Engineer: The target is a bacterial nucleoid DNA-binding protein: MNRKDLAKAIADRSNTSSAQVMRWLDAFEKVVTDAVASGDVVQIMGFGTFSTSRRRARNGHNPGTGEEIQVPAVTTVRFSAGSRLRQAVNRERT

The starting minibinder is: SDEDKKIIMADAGFIALLLGAGFSRNILKALVREFKKEYKSKKQRELFKEFLTQFFPDQPELLKEMLEEVDKDD

A model of the two together, with the target as the first chain:
């Protein structure tokens, strides 16, 4: 399911146009992106939480040459599934 | 126009739906800010405030904060 397929699925359930849902998805993506980029946490009760994690810079080794290399700091985005989402995935499989 | 009114009403309704889905007040206010940027006139922003008022009758503090977000300069 891509972005267009998702918008159609939401539109079908909400009695609205796919074009309107694409506007909503665009706004949602921008808001969540800006929030997590600023170090905020976006919690959607029962569904999940968007957050960040930072790994500090460190030294490593090139496995081919053995030469010491600098591994740069990186910030990663994380999603943690909420309880209702996790339960829904397991409940429907009988 | 009637199309603009429908779009603005749908935006307000989406925010109300997300409140019921458990989205935080800060995210809902940020969505108010994003949607108002798309509105071309003060009249459209006033329509947005009217629909927010209609859709949030049981949320007076959140409603006040959202109306303030619409009134802020970008």
């Amino acid at each position: 399911m891509n972005r267009k397929d998702l918008a159609k699925a939401i539109a079908d359930r909400s009695n609205t146009s796919s074009a309107q849902v694409m506007r909503w998805l665009d706004a949602f993506e921008k808001v969540v992106t800006d929030a997590v980029a600023s170090g905020d946490v976006v919690q959607i009760m029962g569904f999940g939480t968007f957050s960040t994690s930072r790994r500090r810079a460190r030294n490593g080794h090139n496995p081919g040459t053995g030469e010491e290399i600098q591994v740069p700091a990186v910030t990663t985005v994380r999603f943690s599934a909420g309880s209702r989402l996790r339960q829904a995935v397991n409940r429907e499989r009988t | 126009s009637d199309e603009d009114k429908k779009i603005i009403m749908a935006d307000a309704g989406f925010i109300a739906l997300l409140l019921g889905a458990g989205f935080s007040r800060n995210i809902l206010k940020a969505l108010v800010r994003e949607f108002k940027k798309e509105y071309k006139s003060k009249k459209q922003r006033e329509l947005f405030k009217e629909f927010l008022t209609q859709f949030f009758p049981d949320q007076p503090e959140l409603l006040k904060e959202m109306l303030e977000e619409v009134d802020k300069d970008d």

Analyst: Every structure here is computed, and every effect on binding is judged from those models rather than measured.

Engineer: Does the binder's A10G mutant hold on to the target more tightly?

Analyst: Yes, its predicted grip tightens. Ala10, in the binder's first helix, rests against target Gln20, whereas glycine only grazes Gln20 and Trp24. Binder Ile7 gains contact with target Arg23, so removing the methyl group may let the helix settle differently. This becomes the baseline.

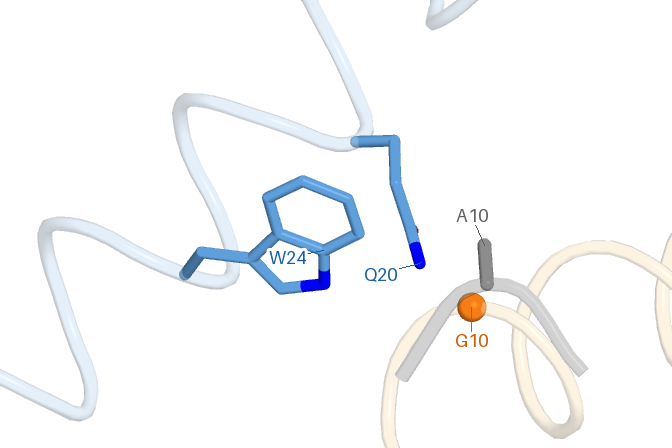
A10G beside target Gln20 and Trp24, with the old side chain in gray, the new in orange and target residues in blue. The close-ups each come from a single predicted structure, whose polar contacts are dashed; some don't hold up in repeat predictions, and the text doesn't count them.

Engineer: Does L31N+E34Q weaken the interaction?

Analyst: Yes, the predicted interaction is far weaker. In the binder's second helix, Leu31 and Glu34 both lie against target Ala27 and Val31, and Glu34 also reaches Lys30. The mutant cannot be placed reliably. Polar asparagine probably suits that nonpolar patch poorly, though the pair doesn't isolate it.

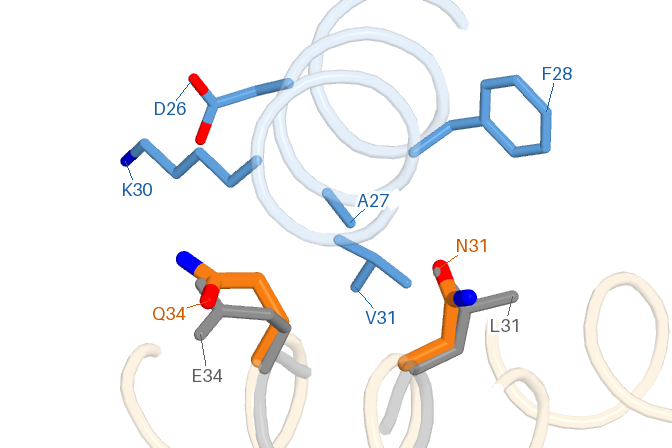
L31N+E34Q near target Ala27, Lys30 and Val31.

Engineer: Will the target be bound less tightly after E34K?

Analyst: Yes, less tightly in the model. Lysine forms a salt bridge with target Asp26 but leaves Val31, and binder Ile7 loses target Arg23. Placing a positive charge beside target Lys30 may also offset the new bridge.

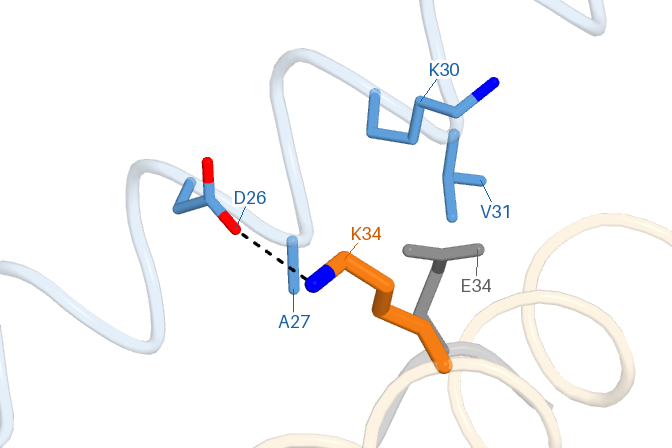
E34K near target Asp26, Lys30 and Val31.

Engineer: What's the binding verdict on K6S+I7H?

Analyst: Unfavorable, with weaker binding predicted. Binder Lys6 only brushes target Gln20, and serine makes no lasting contact. His7 keeps the backbone hydrogen bond to Gln20 but drops isoleucine's contact with target Arg23. Either edit could be responsible.

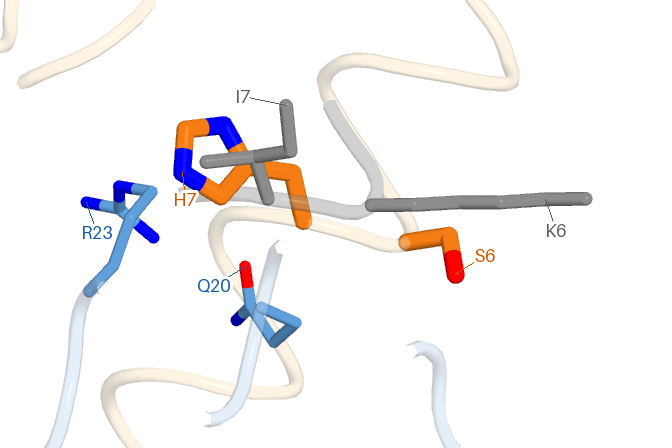
K6S+I7H near target Gln20 and Arg23.

Engineer: What verdict would you give L31F+F35L?

Analyst: Favorable; computed binding goes up. Binder Phe31 keeps leucine's contacts with target Ala27 and Val31 and also reaches Phe28. Binder Leu35 stays on Ala27 but gives up target Trp24, and Ile7 loses target Arg23. The larger ring at 31 plausibly fills the hydrophobic patch better, though the edits come together. Both join the baseline.

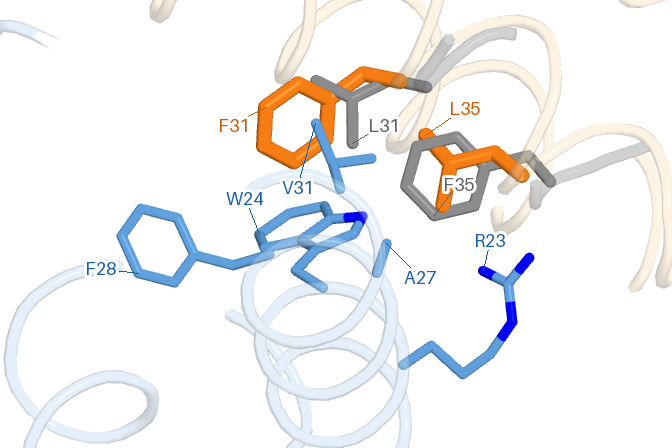
L31F+F35L against target Trp24, Ala27, Phe28 and Val31.

Engineer: Would F31Y be a gain or a loss?

Analyst: A large predicted loss. Tyrosine touches the same target residues, Ala27, Phe28 and Val31, so the contacts don't explain it. Its hydroxyl may be costly to bury in such nonpolar surroundings.

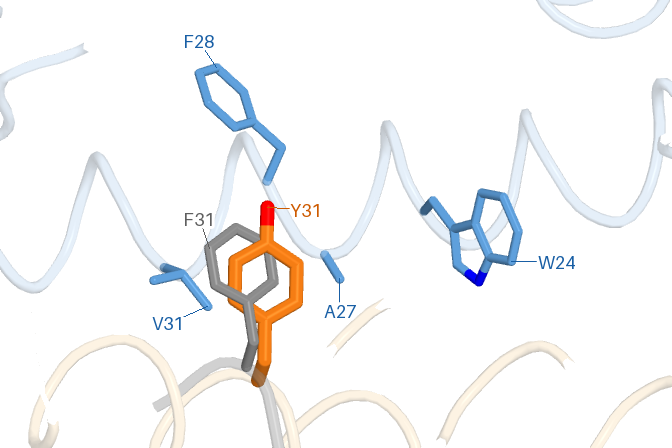
F31Y against target Ala27, Phe28 and Val31.

Engineer: Does D11E+E38P hold the target more tightly?

Analyst: Seemingly not; its modelled grip loosens sharply. Binder Asp11 hydrogen-bonds to target Gln20 and Trp24 and forms a salt bridge with Arg23. The longer glutamate keeps only the bridge. Proline removes binder Glu38's own bridge to Arg23 and may distort the second helix, so both edits are suspects.

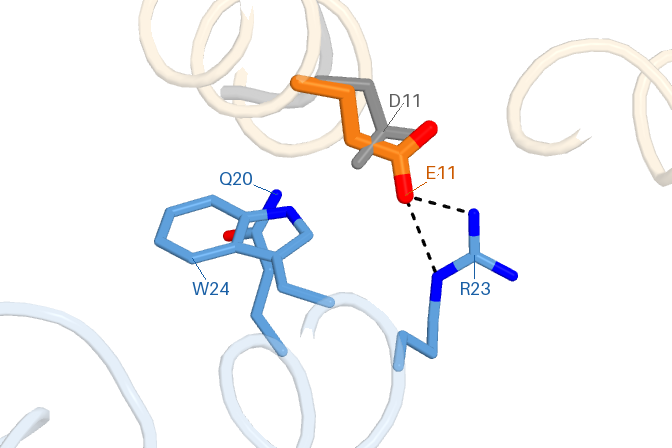
D11E beside target Gln20, Arg23 and Trp24.

Engineer: Does F31N weaken the interaction?

Analyst: Yes, severely, by prediction. Asparagine keeps target Val31 but loses Ala27 and Phe28, and binder Glu38 loses its bridge to target Arg23. Binder Phe14 and Leu18 now touch Phe28, apparently without making up for the missing ring. Position 31 seems to need nonpolar bulk.

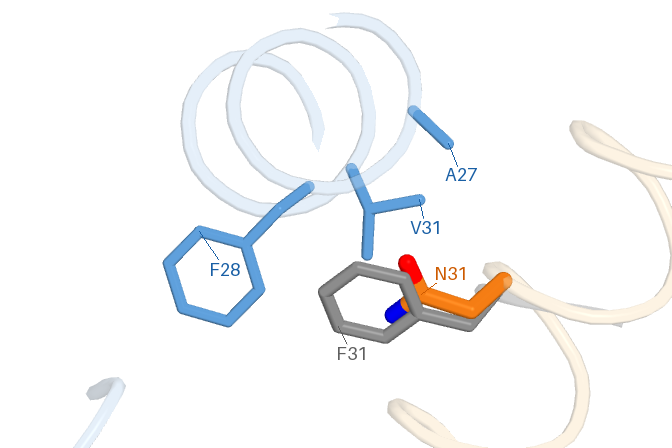
F31N near target Ala27, Phe28 and Val31.

Engineer: Will binding be less tight after F14G+I27A?

Analyst: Yes, it is expected to be much less tight. Binder Phe14 leans on target Trp24, which glycine hardly reaches, and trimming binder Ile27 to alanine removes its hold on target Val31. Ile7 regains target Arg23, but Glu38 loses its bridge there. Stripping hydrophobic surface from both helices is the likely cause.

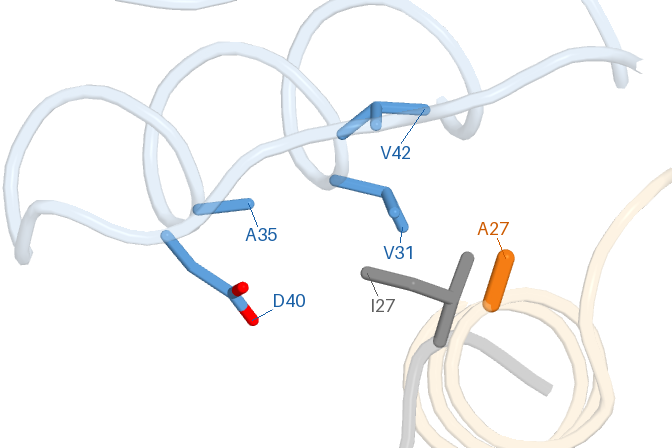
I27A near target Val31, Ala35 and Val42.

Engineer: What's the verdict on F31P+E38Q?

Analyst: Strongly unfavorable in the prediction, with no trustworthy bound arrangement. Proline replaces the ring covering target Ala27, Phe28 and Val31 and probably disrupts the helix. Glutamine also lacks the charge that pairs binder Glu38 with target Arg23.

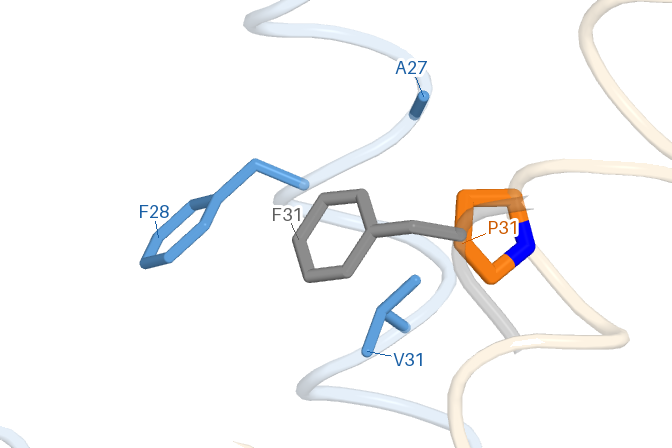
F31P near target Ala27, Phe28 and Val31.

Engineer: How would you judge L17A+F23L for binding?

Analyst: Favorable; predicted binding rises. Binder position 17 has no regular target contact before or after. In the loop between the helices, Phe23 touches target Phe28 and Ile44, while leucine keeps only Ile44. Binder Ile27 gains target Val42, so the smaller loop residue may let this region sit better against the target's strands, though L17A could contribute. The baseline takes both edits.

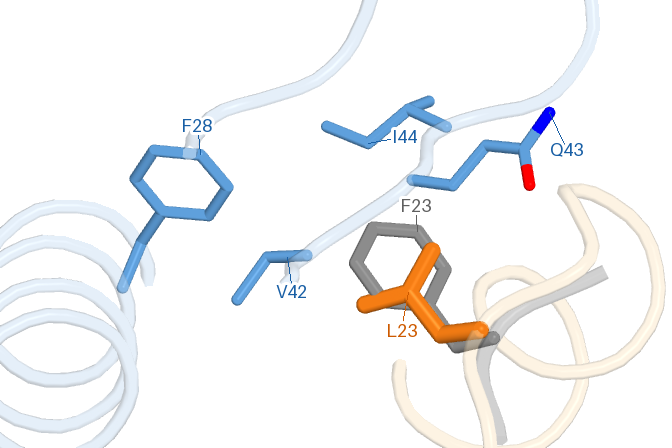
F23L near target Phe28, Val42 and Ile44.

Engineer: Would F14P+L23H be a gain or a loss?

Analyst: A heavy computed loss, and the models give no dependable complex. Proline probably bends the first helix where Phe14 meets target Trp24, while histidine puts a polar ring where Leu23 meets target Ile44. Their effects can't be separated.

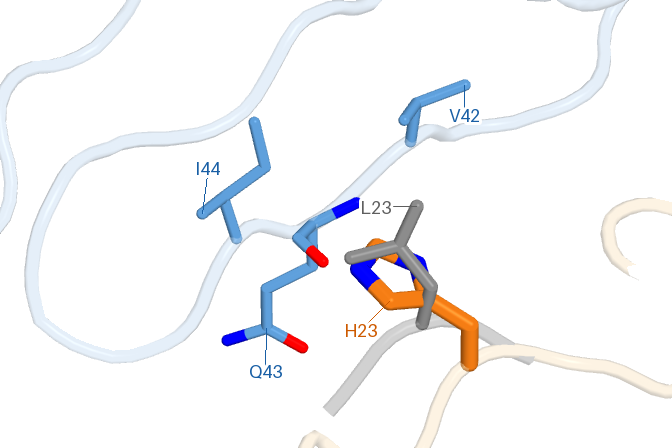
L23H near target Val42, Gln43 and Ile44.

Engineer: Does I7G+Y39F grip the target more tightly?

Analyst: Seemingly not; the predicted grip stays similar. Binder position 7 bonds to target Gln20 through its backbone, which glycine still does. Position 39 only skims target Arg23 with either ring. Binder Leu35 gains a backbone hydrogen bond to Arg23 and Glu38 lies closer against it, without evident benefit. The baseline stays.

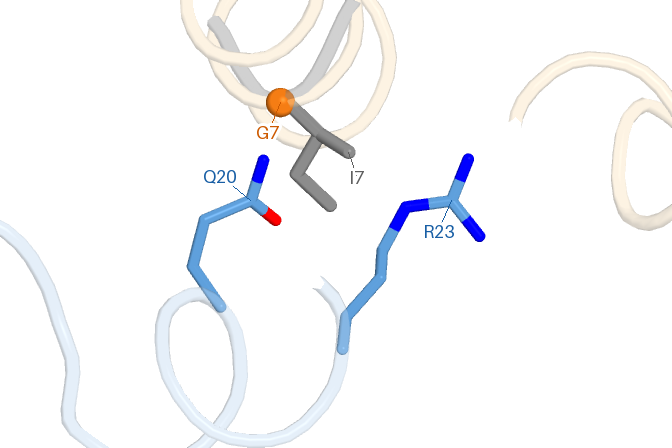
I7G near target Gln20 and Arg23.

Engineer: Does D11I+F31Q weaken the interaction?

Analyst: Yes, drastically in the model, and the binder's placement becomes uncertain. Isoleucine cannot reproduce Asp11's polar bonds to target Gln20, Arg23 and Trp24, and glutamine brings an amide to Phe31's hydrophobic site. Each looks mismatched to its surroundings.

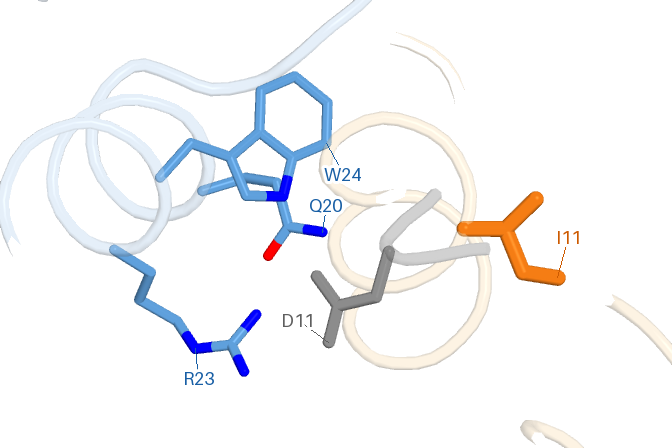
D11I laid onto the earlier design's pose, beside target Gln20, Arg23 and Trp24.

Engineer: Will the target be bound less tightly after F14M?

Analyst: No, about equally tightly, as predicted here. Methionine lies against target Trp24 just as phenylalanine does, suggesting that a sizeable nonpolar side chain suffices without an aromatic ring. The baseline keeps Phe14.

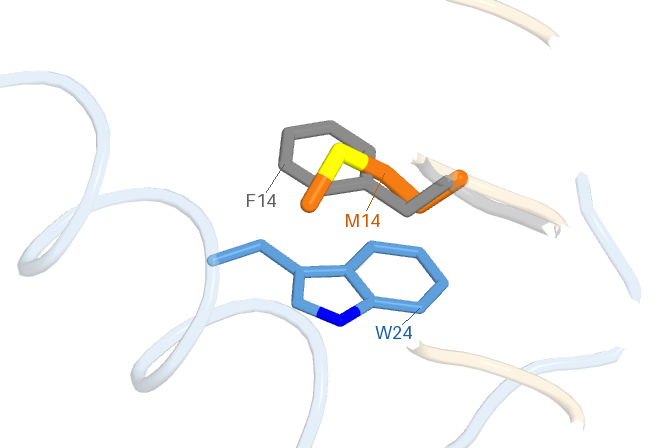
F14M against target Trp24.

Engineer: What's the binding verdict on E38D?

Analyst: Indifferent, with no real change predicted. Aspartate keeps the salt bridge to target Arg23 and nestles against it, while binder Leu35 gains a backbone hydrogen bond there. The shorter acid no longer sits near the like charge of target Asp26, yet brings no clear advantage. Glu38 stays.

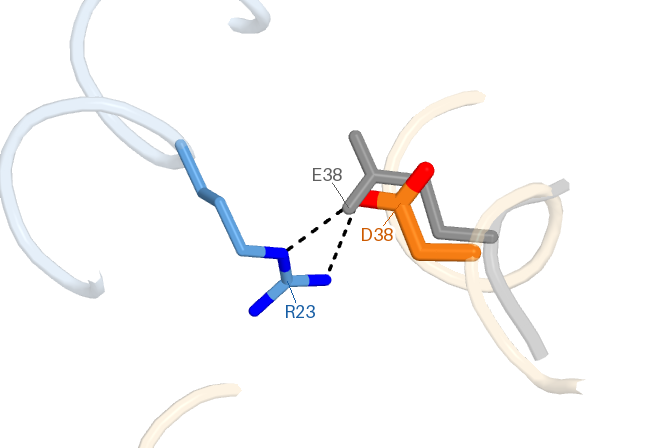
E38D beside target Arg23.

Engineer: What verdict would you give I27L?

Analyst: Neutral; computed binding is flat. Both side chains touch target Val42, so the position of the branch seems unimportant. Ile27 remains.

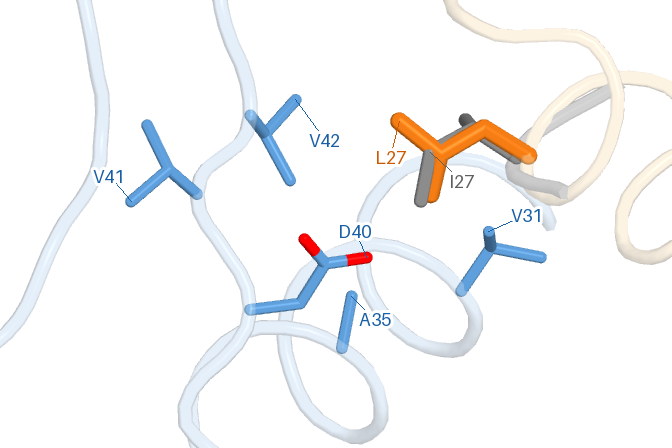
I27L near target Val31, Ala35 and Val42.

Engineer: Would L18M+L35F be a gain or a loss?

Analyst: Neither one, in the prediction. Binder position 18 makes no consistent target contact with either residue. Phe35 keeps target Ala27 and recovers Trp24 without a net gain, so neither edit is kept. This hints that the earlier L31F+F35L improvement owes more to Phe31.

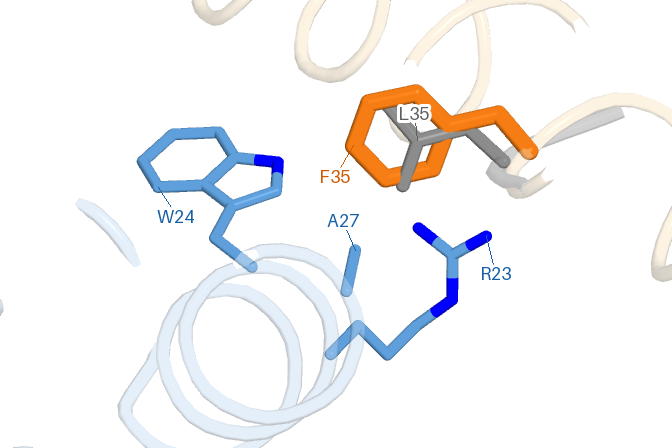
L35F near target Trp24 and Ala27.

Engineer: Does G20M+E34Q hold on more tightly?

Analyst: Seemingly not; its modelled grip is much the same, so the baseline stands. Binder position 20 only grazes target Met45 either way. Gln34 loses the salt bridge with target Lys30 but still lies along Ala27, Lys30 and Val31. The bridge therefore looks dispensable, which points to L31N as the likelier problem in L31N+E34Q.

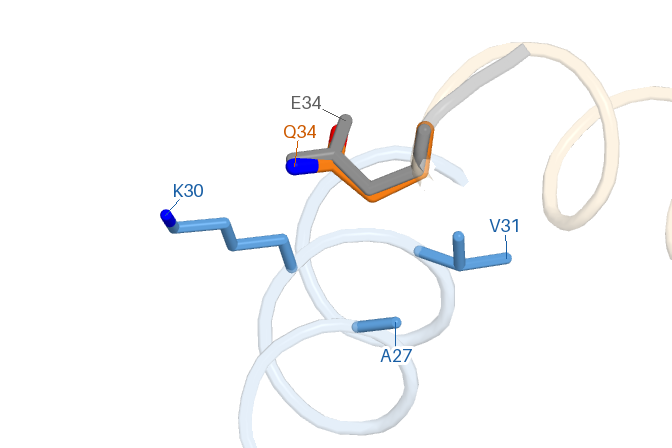
E34Q against target Ala27, Lys30 and Val31.

Engineer: Which design is best overall?

Analyst: The one carrying A10G+L17A+F23L+L31F+F35L. It is predicted to bind far better than the start, with a confidently modelled interface: SDEDKKIIMGDAGFIAALLGAGLSRNILKAFVRELKKEYKSKKQRELFKEFLTQFFPDQPELLKEMLEEVDKDD

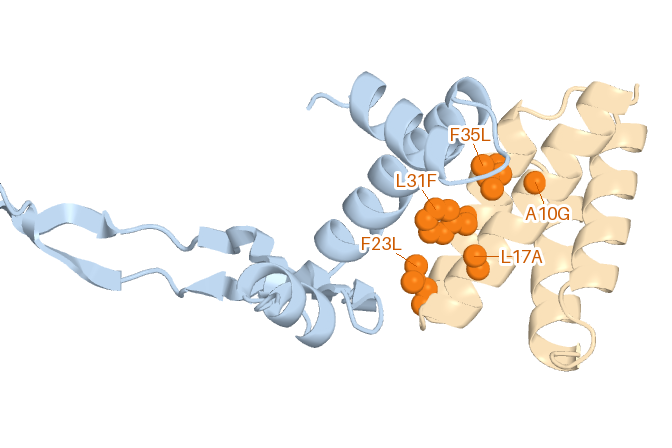
The final complex, with the target pale blue, the binder pale orange and side chains that differ from the start as orange spheres.

Engineer: What does this target want from a binder?

Analyst: The predictions favor a hydrophobic face with well-placed acids beside it. The clearest preference is phenylalanine at binder position 31, covering target Ala27, Phe28 and Val31. Around it they favor leucine at 23 against target Ile44, isoleucine or leucine at 27 against Val42, phenylalanine or methionine at 14 against Trp24, and leucine or phenylalanine at 35 against Ala27.

On the polar side, they favor aspartate at binder position 11, bonding to target Gln20, Arg23 and Trp24, although it is only ever changed alongside another edit. Either acid serves at 38 opposite Arg23, glutamate or glutamine fits at 34, and glycine is preferred to alanine at 10. In the final model, the backbones of binder Ile7 and Ala21 also hydrogen-bond to target Gln20 and Met45, respectively.

The predictions disfavor polar groups at binder position 31, even tyrosine's hydroxyl, and lysine at 34. Judging from paired edits, they also argue against prolines in the contacting helices and against shrinking positions 14 and 27 together.